Q: The target is a sulfur relay protein of the TusE/DsrC/DsvC family, from Desulfobulbaceae.

Target sequence: MATIEHKGKTYEVDEDGFLLKGAEEWDENWVDYVKTVEGIVDITDEHQKVIDALQEYYKKNGIAPMVRILSKTTGFPLKRIYELFPSGPGKGACKMAGLPKPTGCV

Starting minibinder sequence: GKEKEKLKKLVMEDLKEHFKAYMIMKFPGDKEKIEKEYFGKDETVEQAYLKLKENPQFKPYTEEIYKQYKEAKEEDLKDLQ

Modelled complex:
Amino acid sequence: MATIEHKGKTYEVDEDGFLLKGAEEWDENWVDYVKTVEGIVDITDEHQKVIDALQEYYKKNGIAPMVRILSKTTGFPLKRIYELFPSGPGKGACKMAGLPKPTGCV
Amino acid sequence: GKEKEKLKKLVMEDLKEHFKAYMIMKFPGDKEKIEKEYFGKDETVEQAYLKLKENPQFKPYTEEIYKQYKEAKEEDLKDLQ
Repeated sequence: MATIEHKGKTYEVDEDGFLLKGAEEWDENWVDYVKTVEGIVDITDEHQKVIDALQEYYKKNGIAPMVRILSKTTGFPLKRIYELFPSGPGKGACKMAGLPKPTGCV
Repeated sequence: GKEKEKLKKLVMEDLKEHFKAYMIMKFPGDKEKIEKEYFGKDETVEQAYLKLKENPQFKPYTEEIYKQYKEAKEEDLKDLQ
């Protein structure tokens, strides 16, 4: 277990940088932190749509979706999802969405 | 090209991790066993499947997720052509 600090708030993270407390601690400041470490220039409406879809699916199913289901839910082609999150839906998008590991985040 | 091959590799890694996470979700007490015995560093999903299906407790869930994996793999790789 480790901690990180971003803009005055401290978060508990696992050894891979995933948010240990999940939805309990998740906020816009966490999104900004992950944006910074992933090198994403701006969080757009498209990014937010992916995040929302991940959170909703995880809440219902206890596991994150395969990328094809995420693509179908958001309406974005697979390639677009990887463009939005260069580390992919697992390491990038699921981390930003505050989903714990293991979650089905690939 | 180089970009296409990188994307295919990422997709295959995503599918492997999803398969593993599904099995862990169904058998959370066996997390370390599943990770260490069945999903070794360089093992493919197909190799893990062959080992997992030999355990009667895992087999029905393994068959279910493997079917989904095969369908997703075929469609995802086709879409990346």

A: All structures and binding effects here are computed, not measured, and may be mistaken.

Q: Binder D79, in helix 4, forms a salt bridge with target R68. What does D79E do?

A: Predicted affinity is much higher, and this mutant becomes the template. E79 keeps the bridge, rests against target L78 and hydrogen-bonds to its backbone. The extra methylene probably gives the acid enough reach to engage both residues.

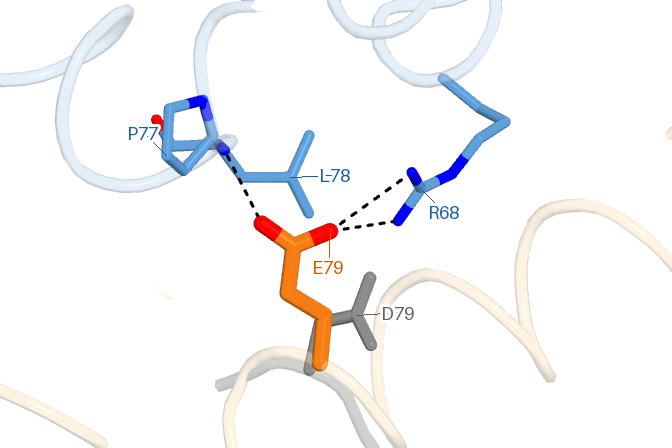
D79E is shown with target R68, P77 and L78, with the old side chain gray, the new one orange and target residues blue. Here and below, any dashes link polar atoms that lie close in one sampled model; the text goes by what most predictions agree on, which may be fewer bonds.

Q: In helix 1, binder H18 touches target I63, P65 and M66 and hydrogen-bonds to the A64 backbone. What about H18E?

A: The calculation strongly disfavors it. No reliable bound arrangement emerges, but a carboxylate plausibly suits this largely nonpolar patch poorly.

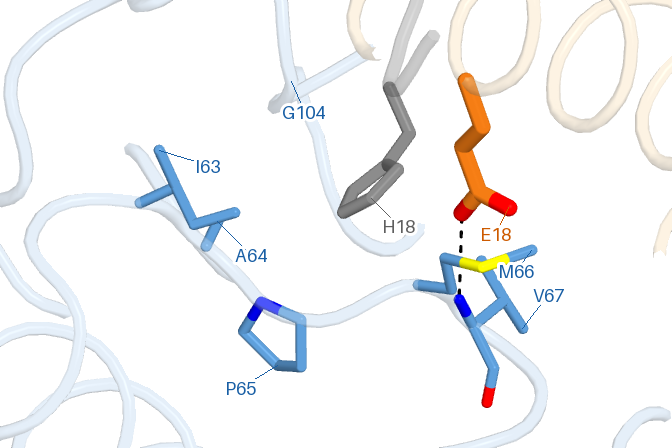
H18E is shown with target I63 through V67 and G104.

Q: Binder D14, also in helix 1, hydrogen-bonds to target Y82 and touches P89. How does D14W fare?

A: It is expected to reduce affinity greatly. The tryptophan spreads over target A64 through V67, P89, G90 and C94, and bonds to the P65 backbone. Those gains apparently cannot offset losing the Y82 bond and the bridge from binder E75 to target K72.

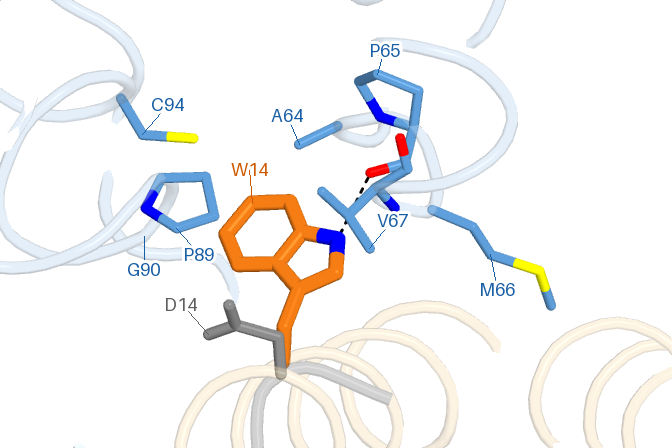
D14W appears among target A64 through V67, P89, G90 and C94.

Q: Binder M25 lies against target G62 and I63, while binder K31, in helix 2, has no lasting contact. What about M25L with K31R?

A: The pair is predicted to be harmless, without benefit, so the template stays. The leucine retains target I63, which may suffice, and the arginine finds no stable partner.

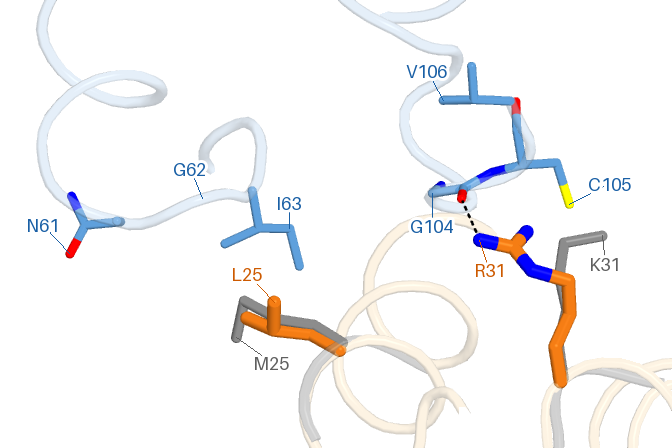
M25L and K31R are shown with target N61 through I63 and G104 through V106.

Q: What does I24Y do, where helix 1 meets target T103?

A: Predicted affinity hardly moves, and the mutation is not kept. Tyrosine touches the same threonine, so its ring seems to add little.

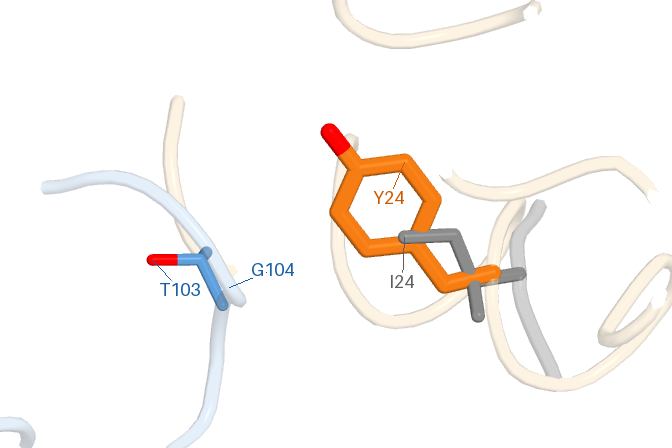
I24Y is shown beside target T103 and G104.

Q: Binder E35, in helix 2, only grazes target T103. What happens with E35Y?

A: The calculation has no real preference, leaving the template unchanged. The tyrosine settles against target C105, apparently a contact of little value.

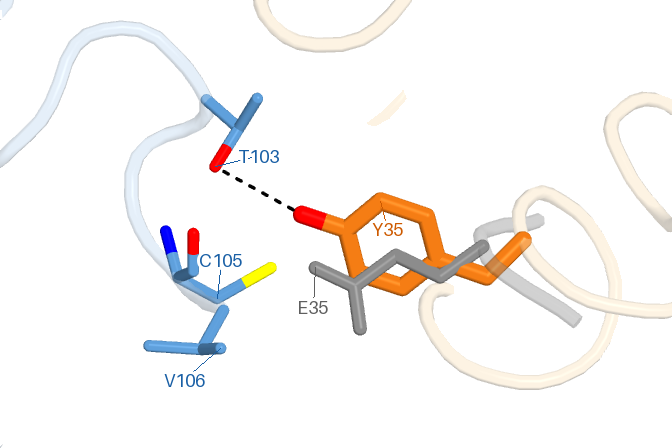
E35Y appears with target T103, C105 and V106.

Q: In helix 4, binder A72 touches target M66, and binder E75 forms salt bridges with target R68 and K72. What about A72V with E75D?

A: Together they are predicted to be very harmful. The valine touches target M66 and R68, while the aspartate retains a backbone hydrogen bond with R68 but loses the bridges. Shortening the acid is a likely cause, though the valine may contribute.

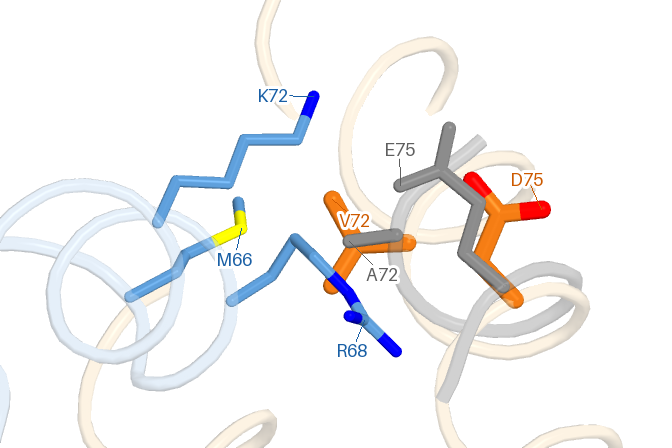
E75D and A72V are shown with target M66, R68 and K72.

Q: In helix 1, binder L10 contacts target Y82, and binder E17 brushes target T103. How do L10M and E17N fare together?

A: They are expected to enhance affinity, and both enter the template. The methionine keeps target Y82 and adds S87, while the asparagine lightly touches target C105 and V106. Added packing or removal of a charge could explain the gain; neither is isolated.

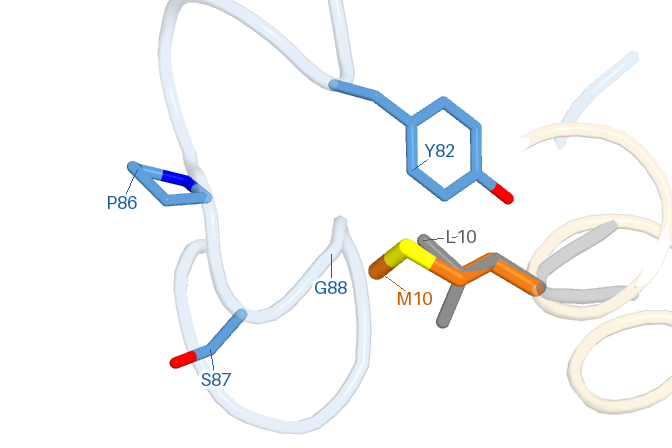
L10M is shown with target Y82, P86, S87 and G88.

Q: Binder Y38, in helix 2, makes no persistent target contact. What does Y38F do?

A: It is predicted to be neutral and is not adopted. Phenylalanine also stays off the target, suggesting the hydroxyl matters little.

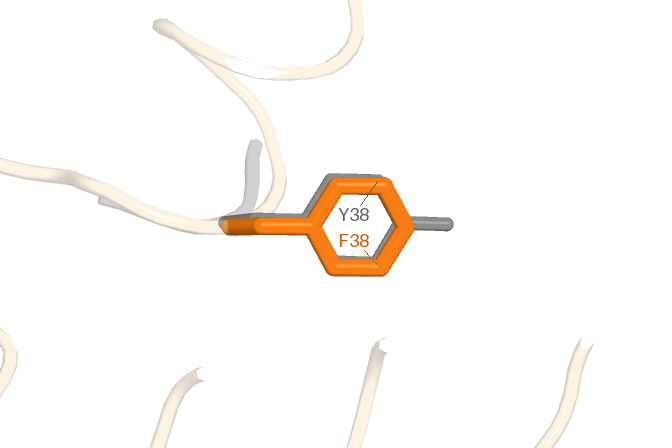
Y38F is shown with no target residue near enough to draw.

Q: Binder N17 skims target C105 and V106, and binder Q68, in helix 4, skims target M66. What about N17E with Q68I?

A: Predicted affinity is lower. The glutamate contacts target V106 and the isoleucine target M66, but binder H18 loses target P65. This fits a preference for a neutral residue at binder position 17, although Q68I could be responsible.

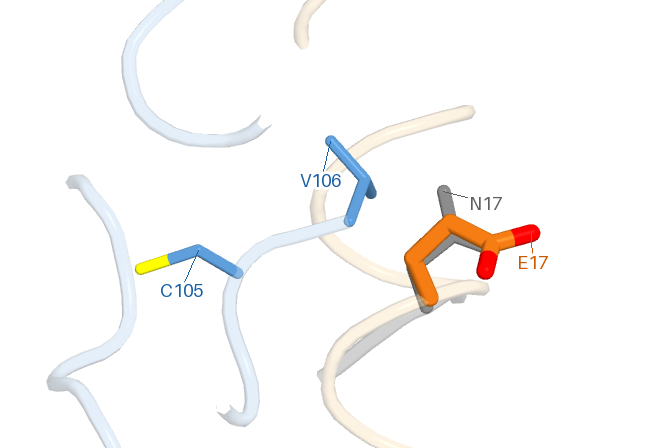
N17E appears beside target C105 and V106.

Q: In this template, binder K31 touches target P102, while binder Q57 sits in a loop without a regular target partner. What about K31R with Q57K?

A: Expected affinity is about the same, so the template stands. Neither new side chain holds a target contact, suggesting that touching P102 is dispensable.

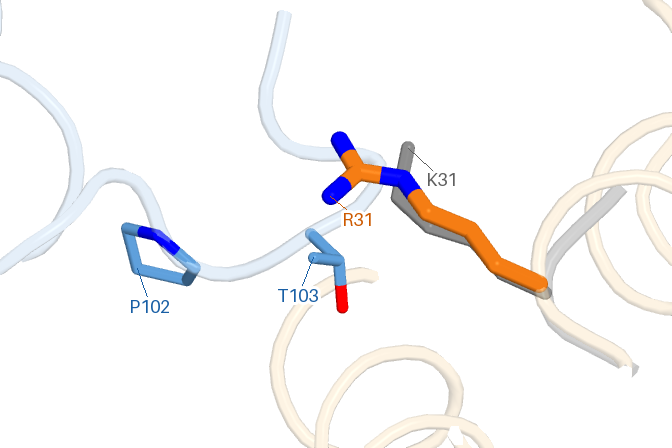
K31R is shown with target P102 and T103.

Q: And K31W with A72W, replacing that lysine and the alanine now lying against target M66 and R68?

A: This mutant is heavily disfavored by the calculation. Binder W31 has no stable contact, and W72 keeps only target M66. New backbone bonds form elsewhere, but binder D14, L15 and H18 lose target Y82, M66 and I63, respectively. Bulk at position 72 may shift helix 1, though the mutations' effects cannot be separated.

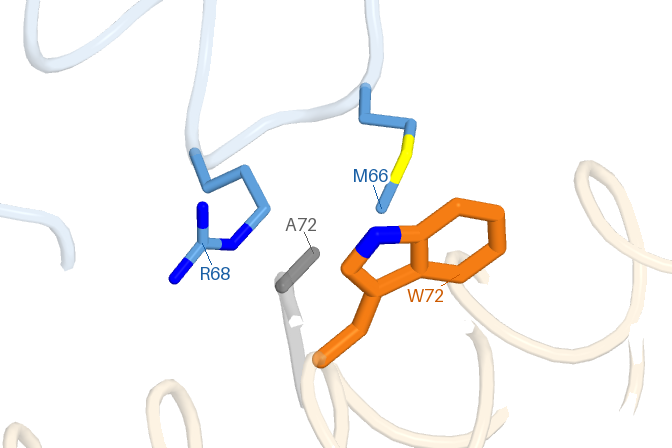
A72W is shown with target M66 and R68.

Q: Binder V11, in helix 1, rests on target Y82, and binder I24 now lacks a consistent contact. What do V11E and I24V do?

A: Predicted affinity falls sharply. The complex cannot be placed with confidence, so contacts offer no explanation. Burying a charge against target Y82 is plausibly costly, but I24V cannot be excluded.

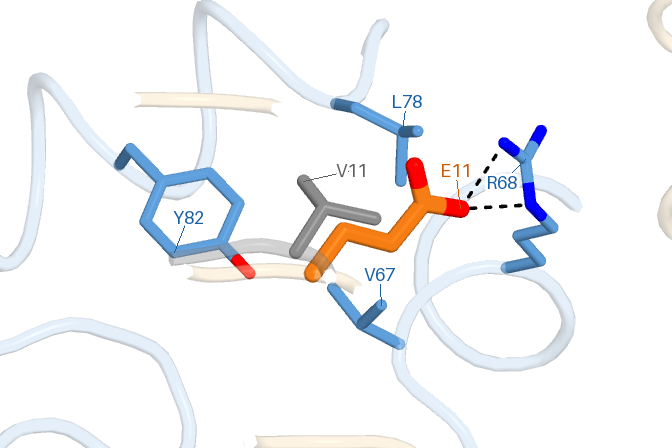
V11E appears with target V67, R68, L78 and Y82.

Q: Binder E79 pairs with target R68 and engages L78. What happens with E79K?

A: It is predicted to be very harmful. The lysine loses those contacts, binder E75 loses its bridge to target K72, and binder H18 loses target P65. Beside target R68, a positive charge probably replaces attraction with repulsion.

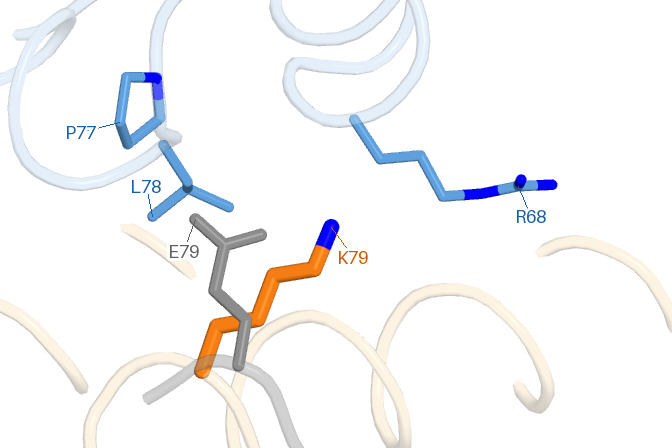
E79K is shown with target R68, P77 and L78.

Q: What about H18I, replacing the histidine that touches target I63, P65 and M66 and bonds to A64?

A: A large reduction in affinity is expected. Isoleucine contacts target A64, M66 and G104, but its side chain cannot hydrogen-bond, and binder Y22 bonds to the target A64 backbone instead. Together with H18E, this suggests the site needs histidine's combination of ring shape and hydrogen bonding.

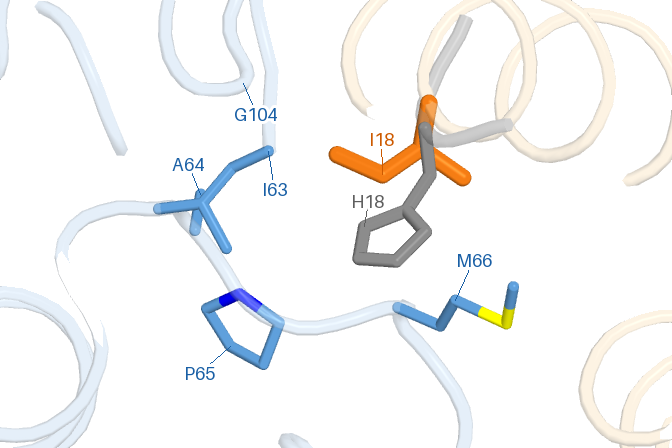
H18I appears with target I63 through M66 and G104.

Q: Binder D14 engages target Y82 and P89, while binder D76, in helix 4, forms a salt bridge with target R68 and touches L78. How does D14E with D76Y fare?

A: Predicted affinity is far lower. The glutamate keeps only target P89 and the tyrosine only target L78. Losing the hydrogen bond, the bridge or both probably outweighs a new bridge from binder E71 to target R68.

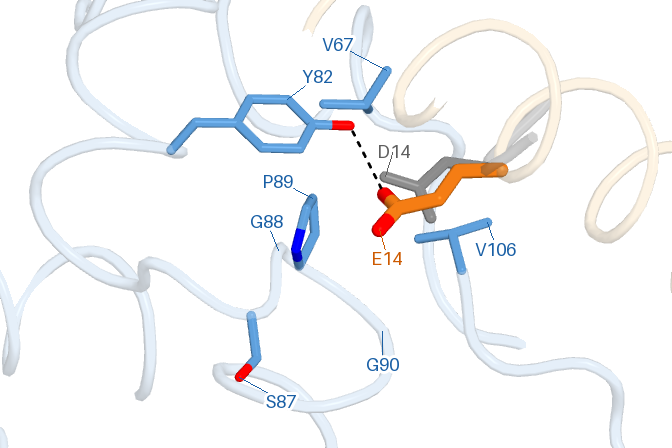
D14E is shown with target V67, Y82, S87 through G90 and V106.

Q: What does K31R do alone, where the lysine touches target P102?

A: The calculation is essentially indifferent, and the template keeps lysine. The arginine sits near the like-charged target K101, while binder A21 gains target T103. These effects may be small or may cancel.

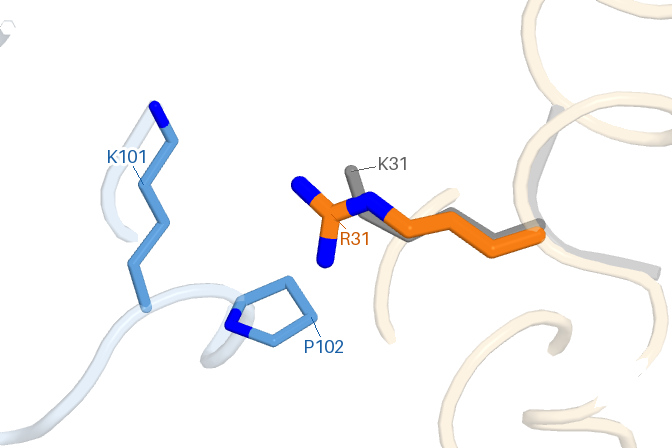
K31R appears beside target K101 and P102.

Q: And D76L, replacing the aspartate that bridges to target R68 and touches L78?

A: It is strongly disfavored by the calculation. Leucine keeps target L78 but loses R68, and binder H18 and M25 lose target I63 and G62, respectively. As with tyrosine here, nonpolar contact seems a poor substitute for the salt bridge.

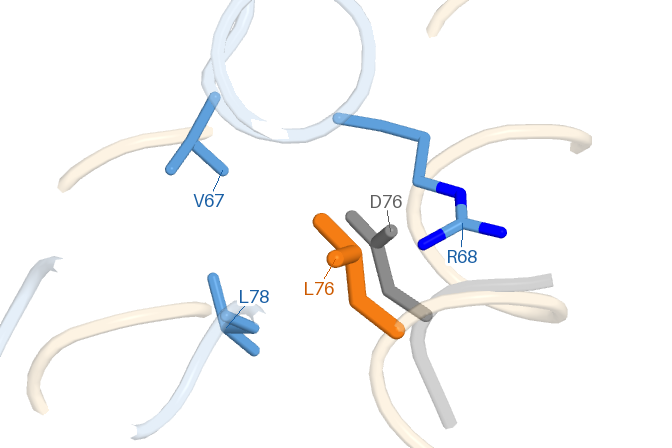
D76L is shown with target V67, R68 and L78.

Q: Which design comes out best overall?

A: It is the template carrying D79E, L10M and E17N. Its predicted affinity is much higher than the starting design's, and its interface is modelled with confidence.

Final sequence: GKEKEKLKKMVMEDLKNHFKAYMIMKFPGDKEKIEKEYFGKDETVEQAYLKLKENPQFKPYTEEIYKQYKEAKEEDLKELQ

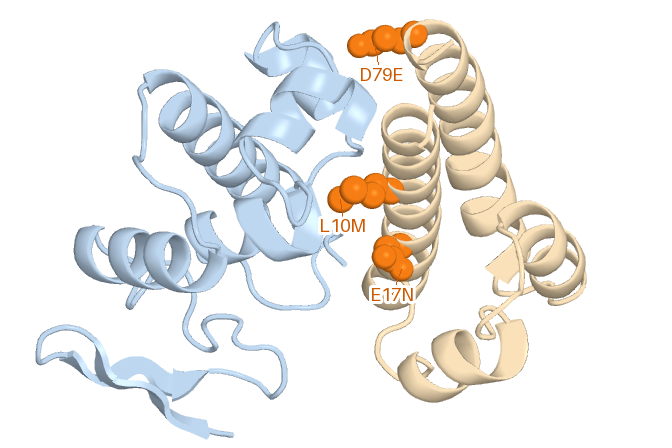
The whole final complex is shown with the target pale blue, the binder pale orange and the side chains changed from the start as orange spheres.

Q: What does this target want from a binder?

A: The predictions favor an acidic cluster on binder helix 4 around target R68 and K72. That means aspartate at 76, glutamate at 79, where it also reaches target L78, and probably glutamate at 75.

On binder helix 1, they favor histidine at 18 against target I63 through M66, and apparently a short acid at 14 to hydrogen-bond with target Y82. Nonpolar side chains at binder positions 10 and 11 cover that tyrosine, with M10 and N17 favored as a pair.

They disfavor lysine at binder position 79, leucine at 76, tryptophan at 14, and glutamate or isoleucine at 18. Paired mutations also caution, less directly, against charge at 11 and anything larger than alanine at 72. Positions 24, 25, 31, 35 and 38 tolerate some changes without predicted gain. Overall, the predictions favor preserving specific salt bridges and hydrogen bonds over simply covering more surface.